Nanobody recognition of a DPANN winged helix-turn-helix regulator

The site on this winged helix-turn-helix transcriptional regulator, from the DPANN group of archaea, poses a mixed chemical problem. A helical stretch interleaves hydrophobic and basic side chains, while a nearby strand offers backbone hydrogen bonds. A binder must cover the greasy surface while accommodating the polar groups around it.

Target sequence: MIPKESAIENQALFERIRLISNPKRFKIIELTQENQLSITELSSKLKLAYNKCADYVKMLEQLRLIQKNKMGKEVRIRSKVKLSKNKIELG

Starting nanobody sequence: DVQLVESGGGLVQAGGSLGLSCAASGTTLSNNVVGWYRQAPGKQREMVATSDMLGDTYYADSAKGRFTISRDNAKNTVYLQMNSLKPEDTAVYYCNYLSPEGPDTLVPYWGQGTQVTVSS

A model of the two together, with the target as the first chain:
């Protein structure tokens, strides 16, 4: 017998894992560990069209894997996922 | 103890095929995201293919259409079938398991790697 709350938590975890299993979405996480980057900067580094990169950022934000910080008139992206040698903390 | 053992590497001609396998002990394949990474000399390790716990698969652009990741839960083994190999596929290939260990934590496990060399 599995509690409903546990099933919901497992589904949320699976969806977050699924998002970071994509190489380009994972690269967003890697690039924003130490630096806050704009969507323009991310799209350039990933060699993606701006709209595609923005879609990936939206997906990651909706599952709380990144945060958007307004810095003056621009929005910058910072990972909420912490990557270390021994673990990945999804935040 | 989690142990991952890659096998199936070797020397192959361009255009050829090679199948890699990664047998796991100390963890259960079905509870993990699994993947294959590679590292060529002088380059950083890069993701080649992953398979999530729901069986969905993801591929790097360089691998799409040529490589296939698969699982055999009964043998606790993950595979990478590589077709239409090119010299630029030459690298050490590593398997990787990401284990959910807590509500917000994944722990990566890595094998020792298997060499794939593609001659022109």
């Amino acid at each position: 017998m599995i509690p409903k709350e546990s099933a919901i938590e497992n589904q949320a975890l699976f969806e977050r894992i699924r998002l970071i299993s994509n190489p380009k979405r994972f690269k967003i996480i890697e690039l924003t560990q130490e630096n806050q980057l704009s969507i323009t900067e991310l799209s350039s580094k990933l060699k993606l069209a701006y709209n595609k990169c923005a879609d990936y950022v939206k997906m990651l934000e909706q599952l709380r894997l990144i945060q958007k910080n307004k810095m003056g008139k621009e929005v910058r992206i910072r990972s909420k996922v912490k990557l270390s040698k021994n673990k990945i903390e999804l935040g | 103890d989690v142990q991952l053992v890659e096998s199936g590497g070797g020397l192959v001609q361009a255009g050829g095929s090679l199948g890699l396998s990664c047998a796991a002990s100390g963890t259960t394949l079905s509870n993990n995201v699994v993947g294959w990474y590679r590292q060529a000399p002088g380059k950083q390790r890069e993701m080649v293919a992953t398979s999530d716990m729901l069986g969905d698969t993801y591929y790097a652009d360089s691998a799409k259409g040529r490589f296939t990741i698969s699982r055999d839960n009964a043998k606790n083994t993950v595979y990478l079938q590589m077709n239409s190999l090119k010299p630029e596929d030459t690298a050490v290939y590593y398997c990787n398991y990401l284990s959910p260990e807590g509500p917000d934590t994944l722990v990566p496990y890595w094998g020792q790697g298997t060499q794939v060399t593609v001659s022109s």

Both chains are numbered sequentially, without an antibody numbering scheme. The nanobody's CDR2 meets target F14, R18 and S21 to P23, while CDR3 lies along target R16, I17 and N86 to L90. Each mutant is made from, and compared with, the best design so far, called the reference; swaps always name binder residues. Every structure and change in binding described here is predicted, not measured.

(1) L106Y appears, in the prediction, to compromise binding. In CDR3, L106 rests against target I17 and L90 and pairs its backbone with target I88. The mutant yields no reliable pose, so its contacts are unknown, but a long, hydroxyl-tipped ring may fit this hydrophobic recess poorly.

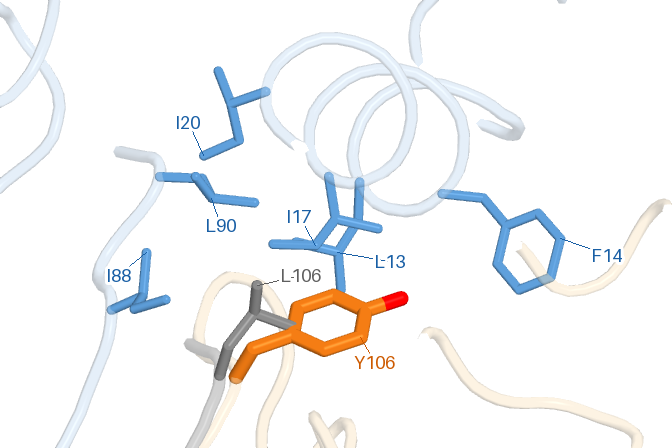
L106Y near target I17, I88 and L90, with the old side chain gray, the new one orange and target residues blue. Dashes in these pictures mark polar contacts in a single prediction; a bond that most other predictions lack is treated as absent in the text.

(2) For T50H+L106S, the computed verdict is a severely impaired binder. T50 in CDR2 hydrogen-bonds to the backbone of target S21, and L106 supplies hydrophobic packing. The mutant cannot be placed with confidence. Histidine may crowd the first site and serine underfill the second, but their effects cannot be separated.

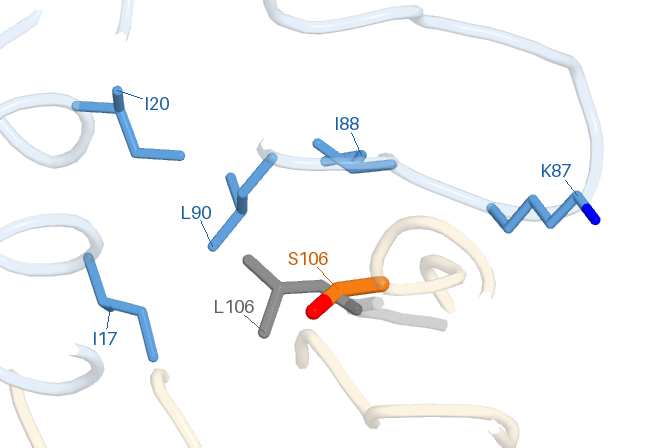
L106S, overlaid on the reference pose, near target I17, I88 and L90.

(3) Model output for P100M+G102P indicates impaired binding. Both CDR3 residues originally only graze the target. M100 now reaches target L13, R16, I17 and V81, while P102 makes no lasting contact. The pose shifts, creating contacts near target V81 and K82 but breaking the salt bridge from binder D61 to target K24 and the backbone bond from binder D104 to target L90. The gains seem not to repay those losses.

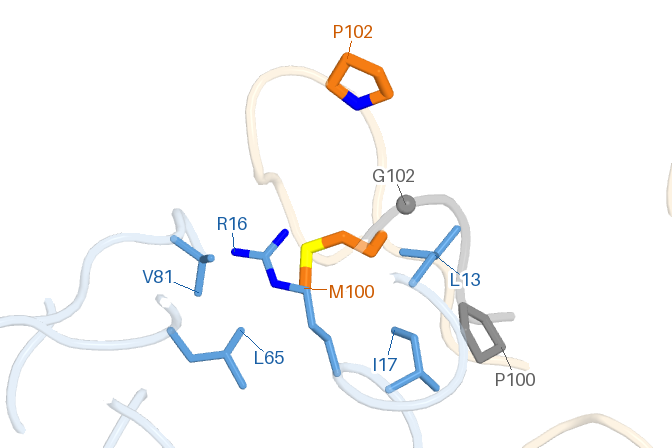
P100M+G102P near target L13, R16, I17 and V81, with the old binder overlaid on the new pose.

(4) Should T50P+D52T be made, recognition of the target is predicted to continue essentially unaltered. P50 trades the hydrogen bond to target S21 for packing, and T52 only brushes target R18, with which D52 forms a salt bridge. Neither polar contact seems indispensable, perhaps because binder D56 also pairs with R18. The reference stands.

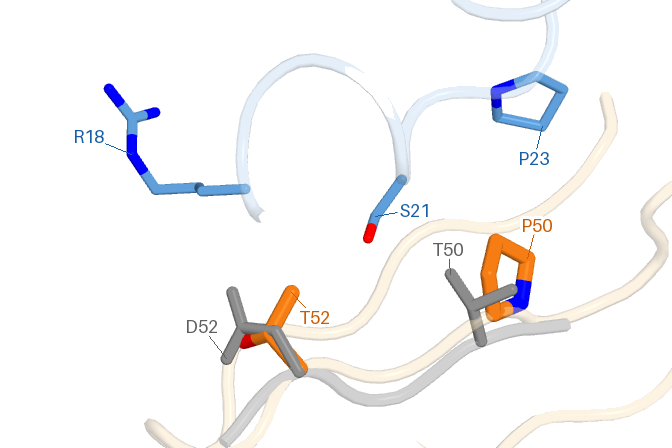
T50P+D52T near target R18, S21 and P23.

(5) If the binder takes on Y58E+V107S, its modelled engagement will likely be greatly impaired. Y58 in CDR2 covers target S21, N22 and P23, whereas V107 in CDR3 hardly meets target N86 and K87. No dependable pose emerges. Placing a charge against that uncharged turn could be costly, although the serine may contribute.

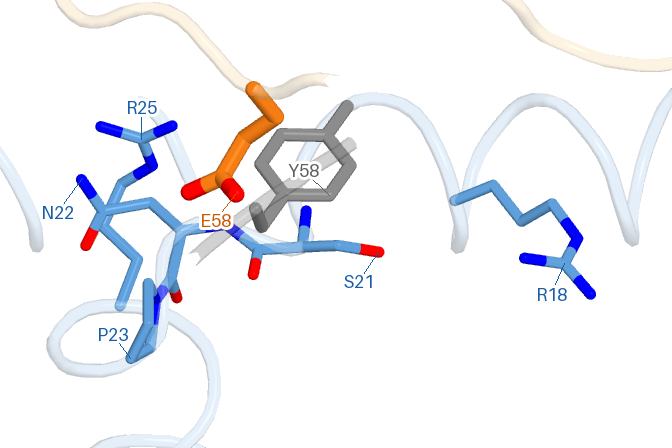
Y58E near target S21, N22 and P23.

(6) D52P+G102R appears to compromise predicted binding severely, and leaves no credible pose. The first swap removes a carboxylate from target R18 and constrains the CDR2 backbone; the second adds positive charge near a basic surface. Mutant 4 tolerates losing that carboxylate, which points toward the proline, the arginine or both.

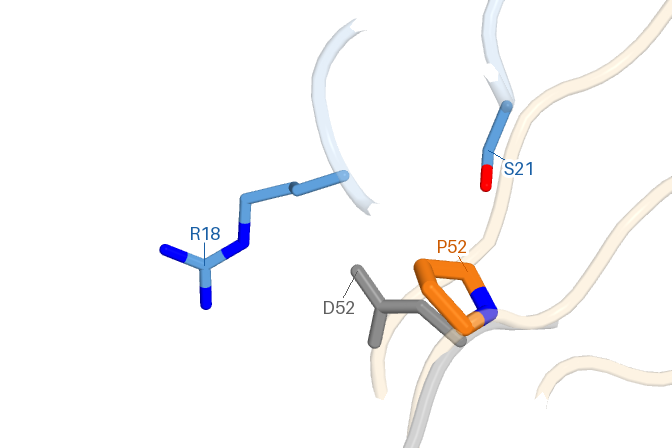
D52P, overlaid on the reference pose, near target R18 and S21.

(7) The predicted verdict on T50S+Y58M is a much poorer binder. Serine keeps a hydroxyl near target S21 but lacks threonine's methyl, and methionine replaces the ring over target S21 to P23 with a flexible chain. Together they may leave CDR2 poorly supported, though without a trustworthy pose this is conjecture.

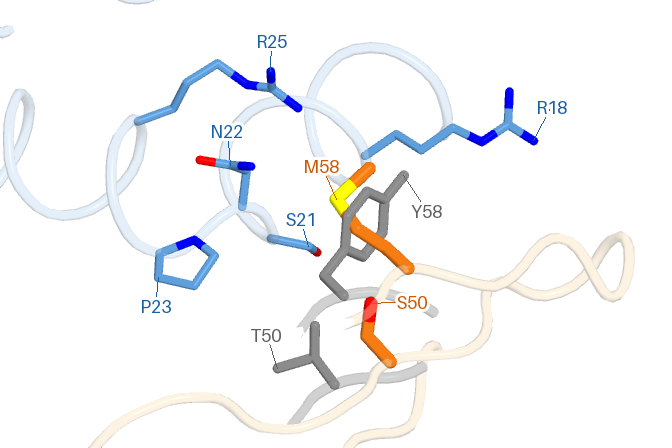
T50S+Y58M near target S21, N22 and P23.

(8) For Y58N+T105I, the model indicates improved binding. N58 gives up target P23 but still contacts S21 and N22, now hydrogen-bonding to the latter. In CDR3, I105 extends the packing on target K87 to E89. Binder M47 and T50 gain contacts at the S21 turn, while M53 and L54 lose some along the helix. A compact amide plausibly suits the turn, and isoleucine the strand, but neither earns separate credit. Both swaps enter the reference.

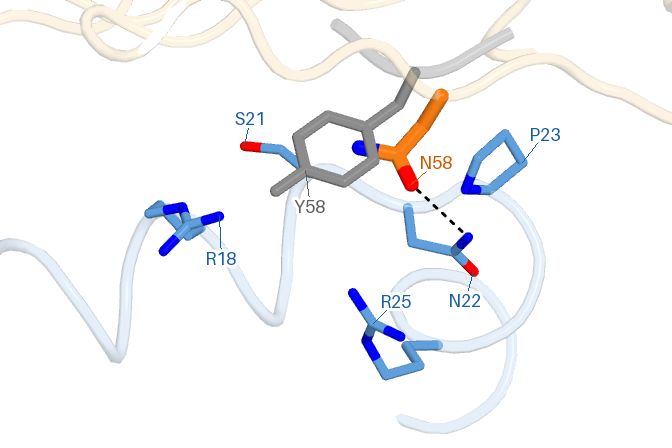
Y58N near target S21, N22 and P23.

(9) Should L106G be made, predicted recognition will deteriorate sharply. Glycine removes the side chain lying against target I17, I88 and L90, and no reliable pose remains. It could still form the backbone bond to I88, so the likely costs are an empty recess and a looser loop.

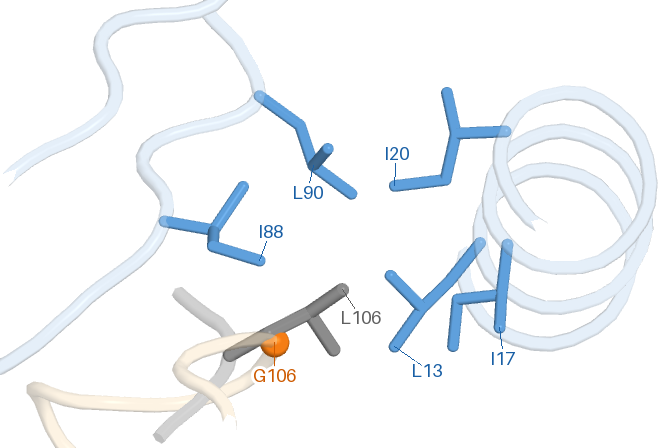
L106G, overlaid on the reference pose, near target I17, I88 and L90.

(10) With D104F+L106T, computed engagement will likely be much impaired. Phenylalanine cannot reproduce the salt bridge from D104 in CDR3 to target R16, and threonine brings a hydroxyl between target I17 and L90. Either could contribute, and the pose is too uncertain to tell.

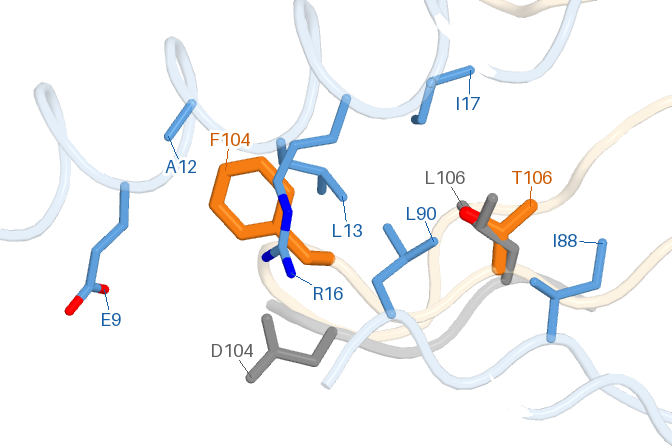
D104F+L106T, overlaid on the reference pose, near target R16, I17 and L90.

(11) L106Y, now on the reference carrying N58 and I105, appears to compromise modelled binding severely. The leucine's packing on target I17, I88 and L90 again gives way to an uncertain pose. Taken with glycine, this suggests that the recess limits side-chain size in both directions.

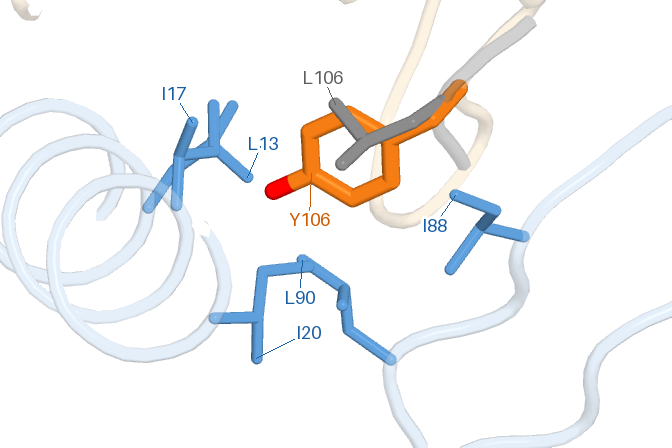
L106Y, overlaid on the reference pose, near target I17, I88 and L90.

(12) The computed verdict on D52Y+P108E is a greatly impaired binder. Y52 lies against target R18 and S21 without a salt bridge. In CDR3, E108 exchanges proline's packing on target N86 and K87 for a backbone bond to N86. Framework residue M47 also loses target S21, N22 and F26. Lost packing may therefore matter more than the salt bridge, which mutant 4 does without.

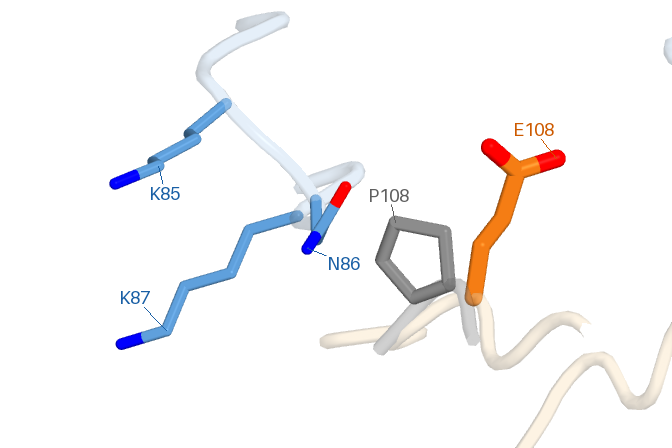
P108E near target K85, N86 and K87.

(13) Model output for D104N indicates improved binding. The amide replaces the salt bridge to target R16 with a hydrogen bond and preserves the backbone bond to target L90, while binder L54 regains target R18. These contacts do not clearly explain the gain; a neutral group may simply be cheaper to withdraw from water. N104 is carried forward.

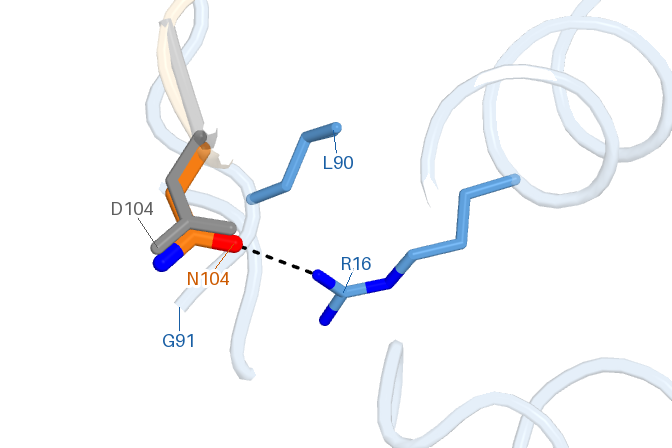
D104N near target R16, L90 and G91.

(14) Should D56W+N104W be made, recognition is expected to deteriorate. In CDR2, W56 replaces a salt bridge to target R18 with packing. W104 covers target R16, L90 and G91 and keeps its backbone bond, but loses the hydrogen bond to R16. Binder D52 and L54 also stop packing on R18. Aromatic bulk seems a poor substitute for polar partners at one or both arginines.

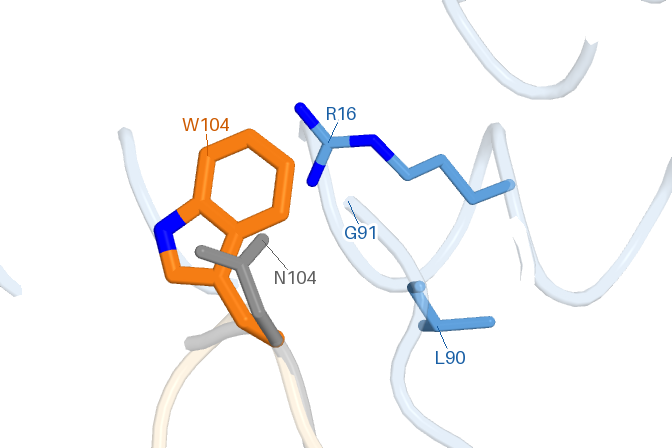
N104W near target R16, L90 and G91.

(15) If the binder takes on M53P+L106V, its predicted engagement will likely be enhanced. P53 in CDR2 retains the contact with target F14, and V106 retains both the packing on target I17 and L90 and the backbone bond to I88. Binder N58 gains a hydrogen bond to the target S21 backbone, M47 regains target N22, and L98 meets target I17. Proline may steady its loop, and valine favors strand geometry, but their shares are unresolved. Both join the reference.

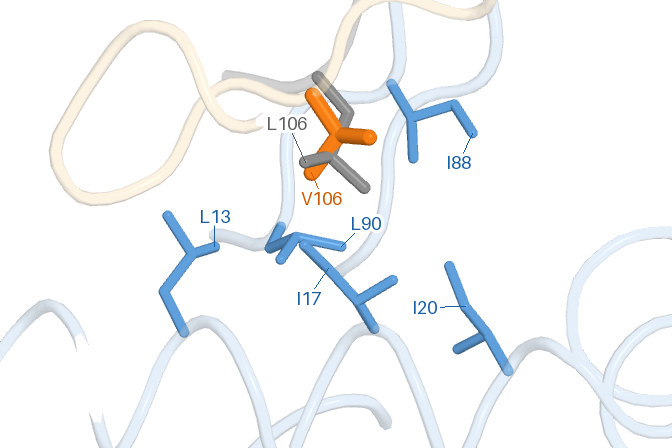
L106V near target I17, I88 and L90.

(16) I105F appears to compromise computed binding. The ring touches target K87 as well as E89, which I105 already contacts, so the contacts do not explain the decline. A β-branched residue may better support the neighboring backbone pairing.

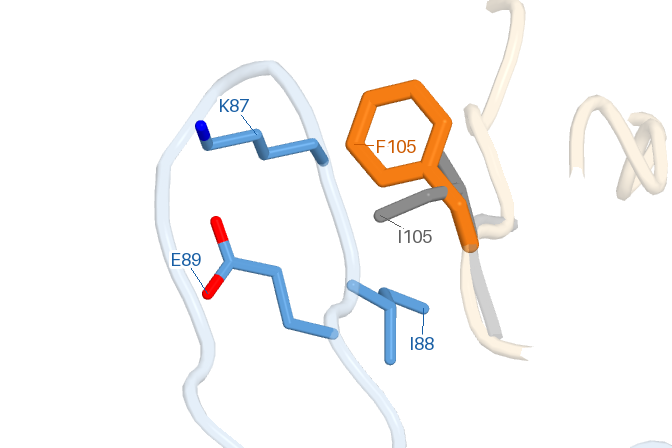
I105F near target K87, I88 and E89.

(17) For G102R, the predicted verdict is an impaired binder. Arginine, like glycine, only skims target L13, but binder N104 loses its hydrogen bond to target R16. Charge repulsion or reduced loop flexibility could be responsible, and may also contribute in mutant 6.

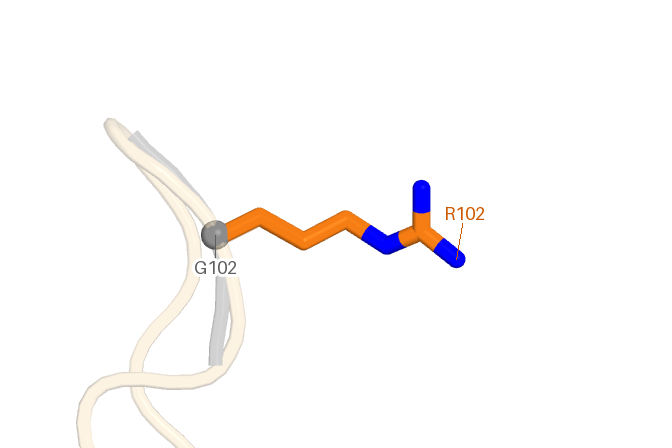
G102R, with no target residue close enough to be drawn.

(18) Modelling of D52S+D56E indicates essentially unaltered binding. S52 has no persistent target contact, while the longer E56 both packs on target R18 and keeps a salt bridge to it. Binder L54 and A60 lose packing on target R18 and P23, respectively. As in mutant 4, an acid at position 56 seems sufficient. The reference is retained.

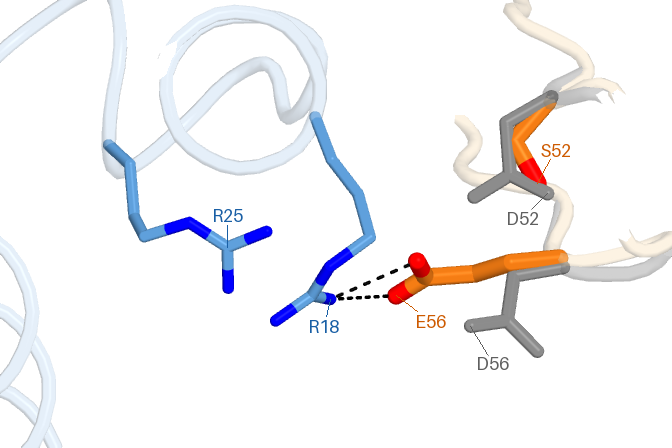
D52S+D56E near target R18 and R25.

The best design is mutant 15, carrying M53P+Y58N+D104N+T105I+L106V. It has a confidently modelled interface and is predicted to bind far better than the starting nanobody.

Final sequence: DVQLVESGGGLVQAGGSLGLSCAASGTTLSNNVVGWYRQAPGKQREMVATSDPLGDTNYADSAKGRFTISRDNAKNTVYLQMNSLKPEDTAVYYCNYLSPEGPNIVVPYWGQGTQVTVSS

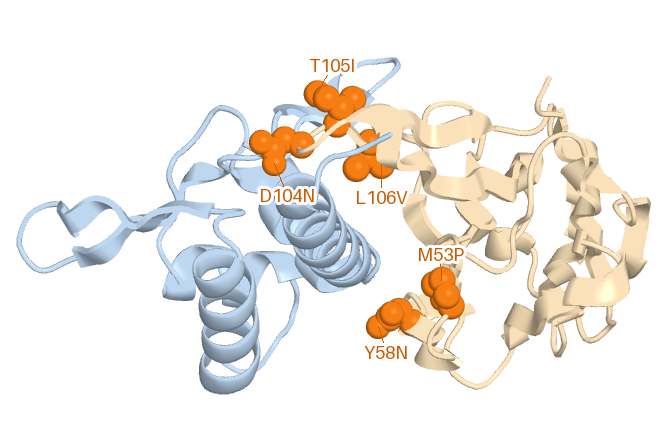
The final complex, with the target pale blue, the binder pale orange and side chains that differ from the start as orange spheres.

The predictions favor a CDR3 that pairs its backbone with target I88 and L90. Binder position 106 needs a moderate aliphatic side chain, valine or leucine, against target I17 and L90. Position 105 prefers isoleucine to phenylalanine, and position 104 prefers asparagine to aspartate beside target R16.

In CDR2, the favored arrangement has proline at 53 against target F14, asparagine at 58 against target S21 and N22, and an acid at 56 for target R18. Position 52 can accept a small polar residue. From the framework, M47 covers the S21 turn and D61 pairs with target K24.

The predictions argue against glycine or tyrosine at 106 and arginine at 102. More tentatively, because they occur only in paired swaps, they disfavor polar residues at 106, aromatics at 52, 56 or 104, proline at 52, glutamate or methionine at 58, and glutamate at 108. Close fit and well-placed hydrogen bonds seem to serve this target better than added bulk.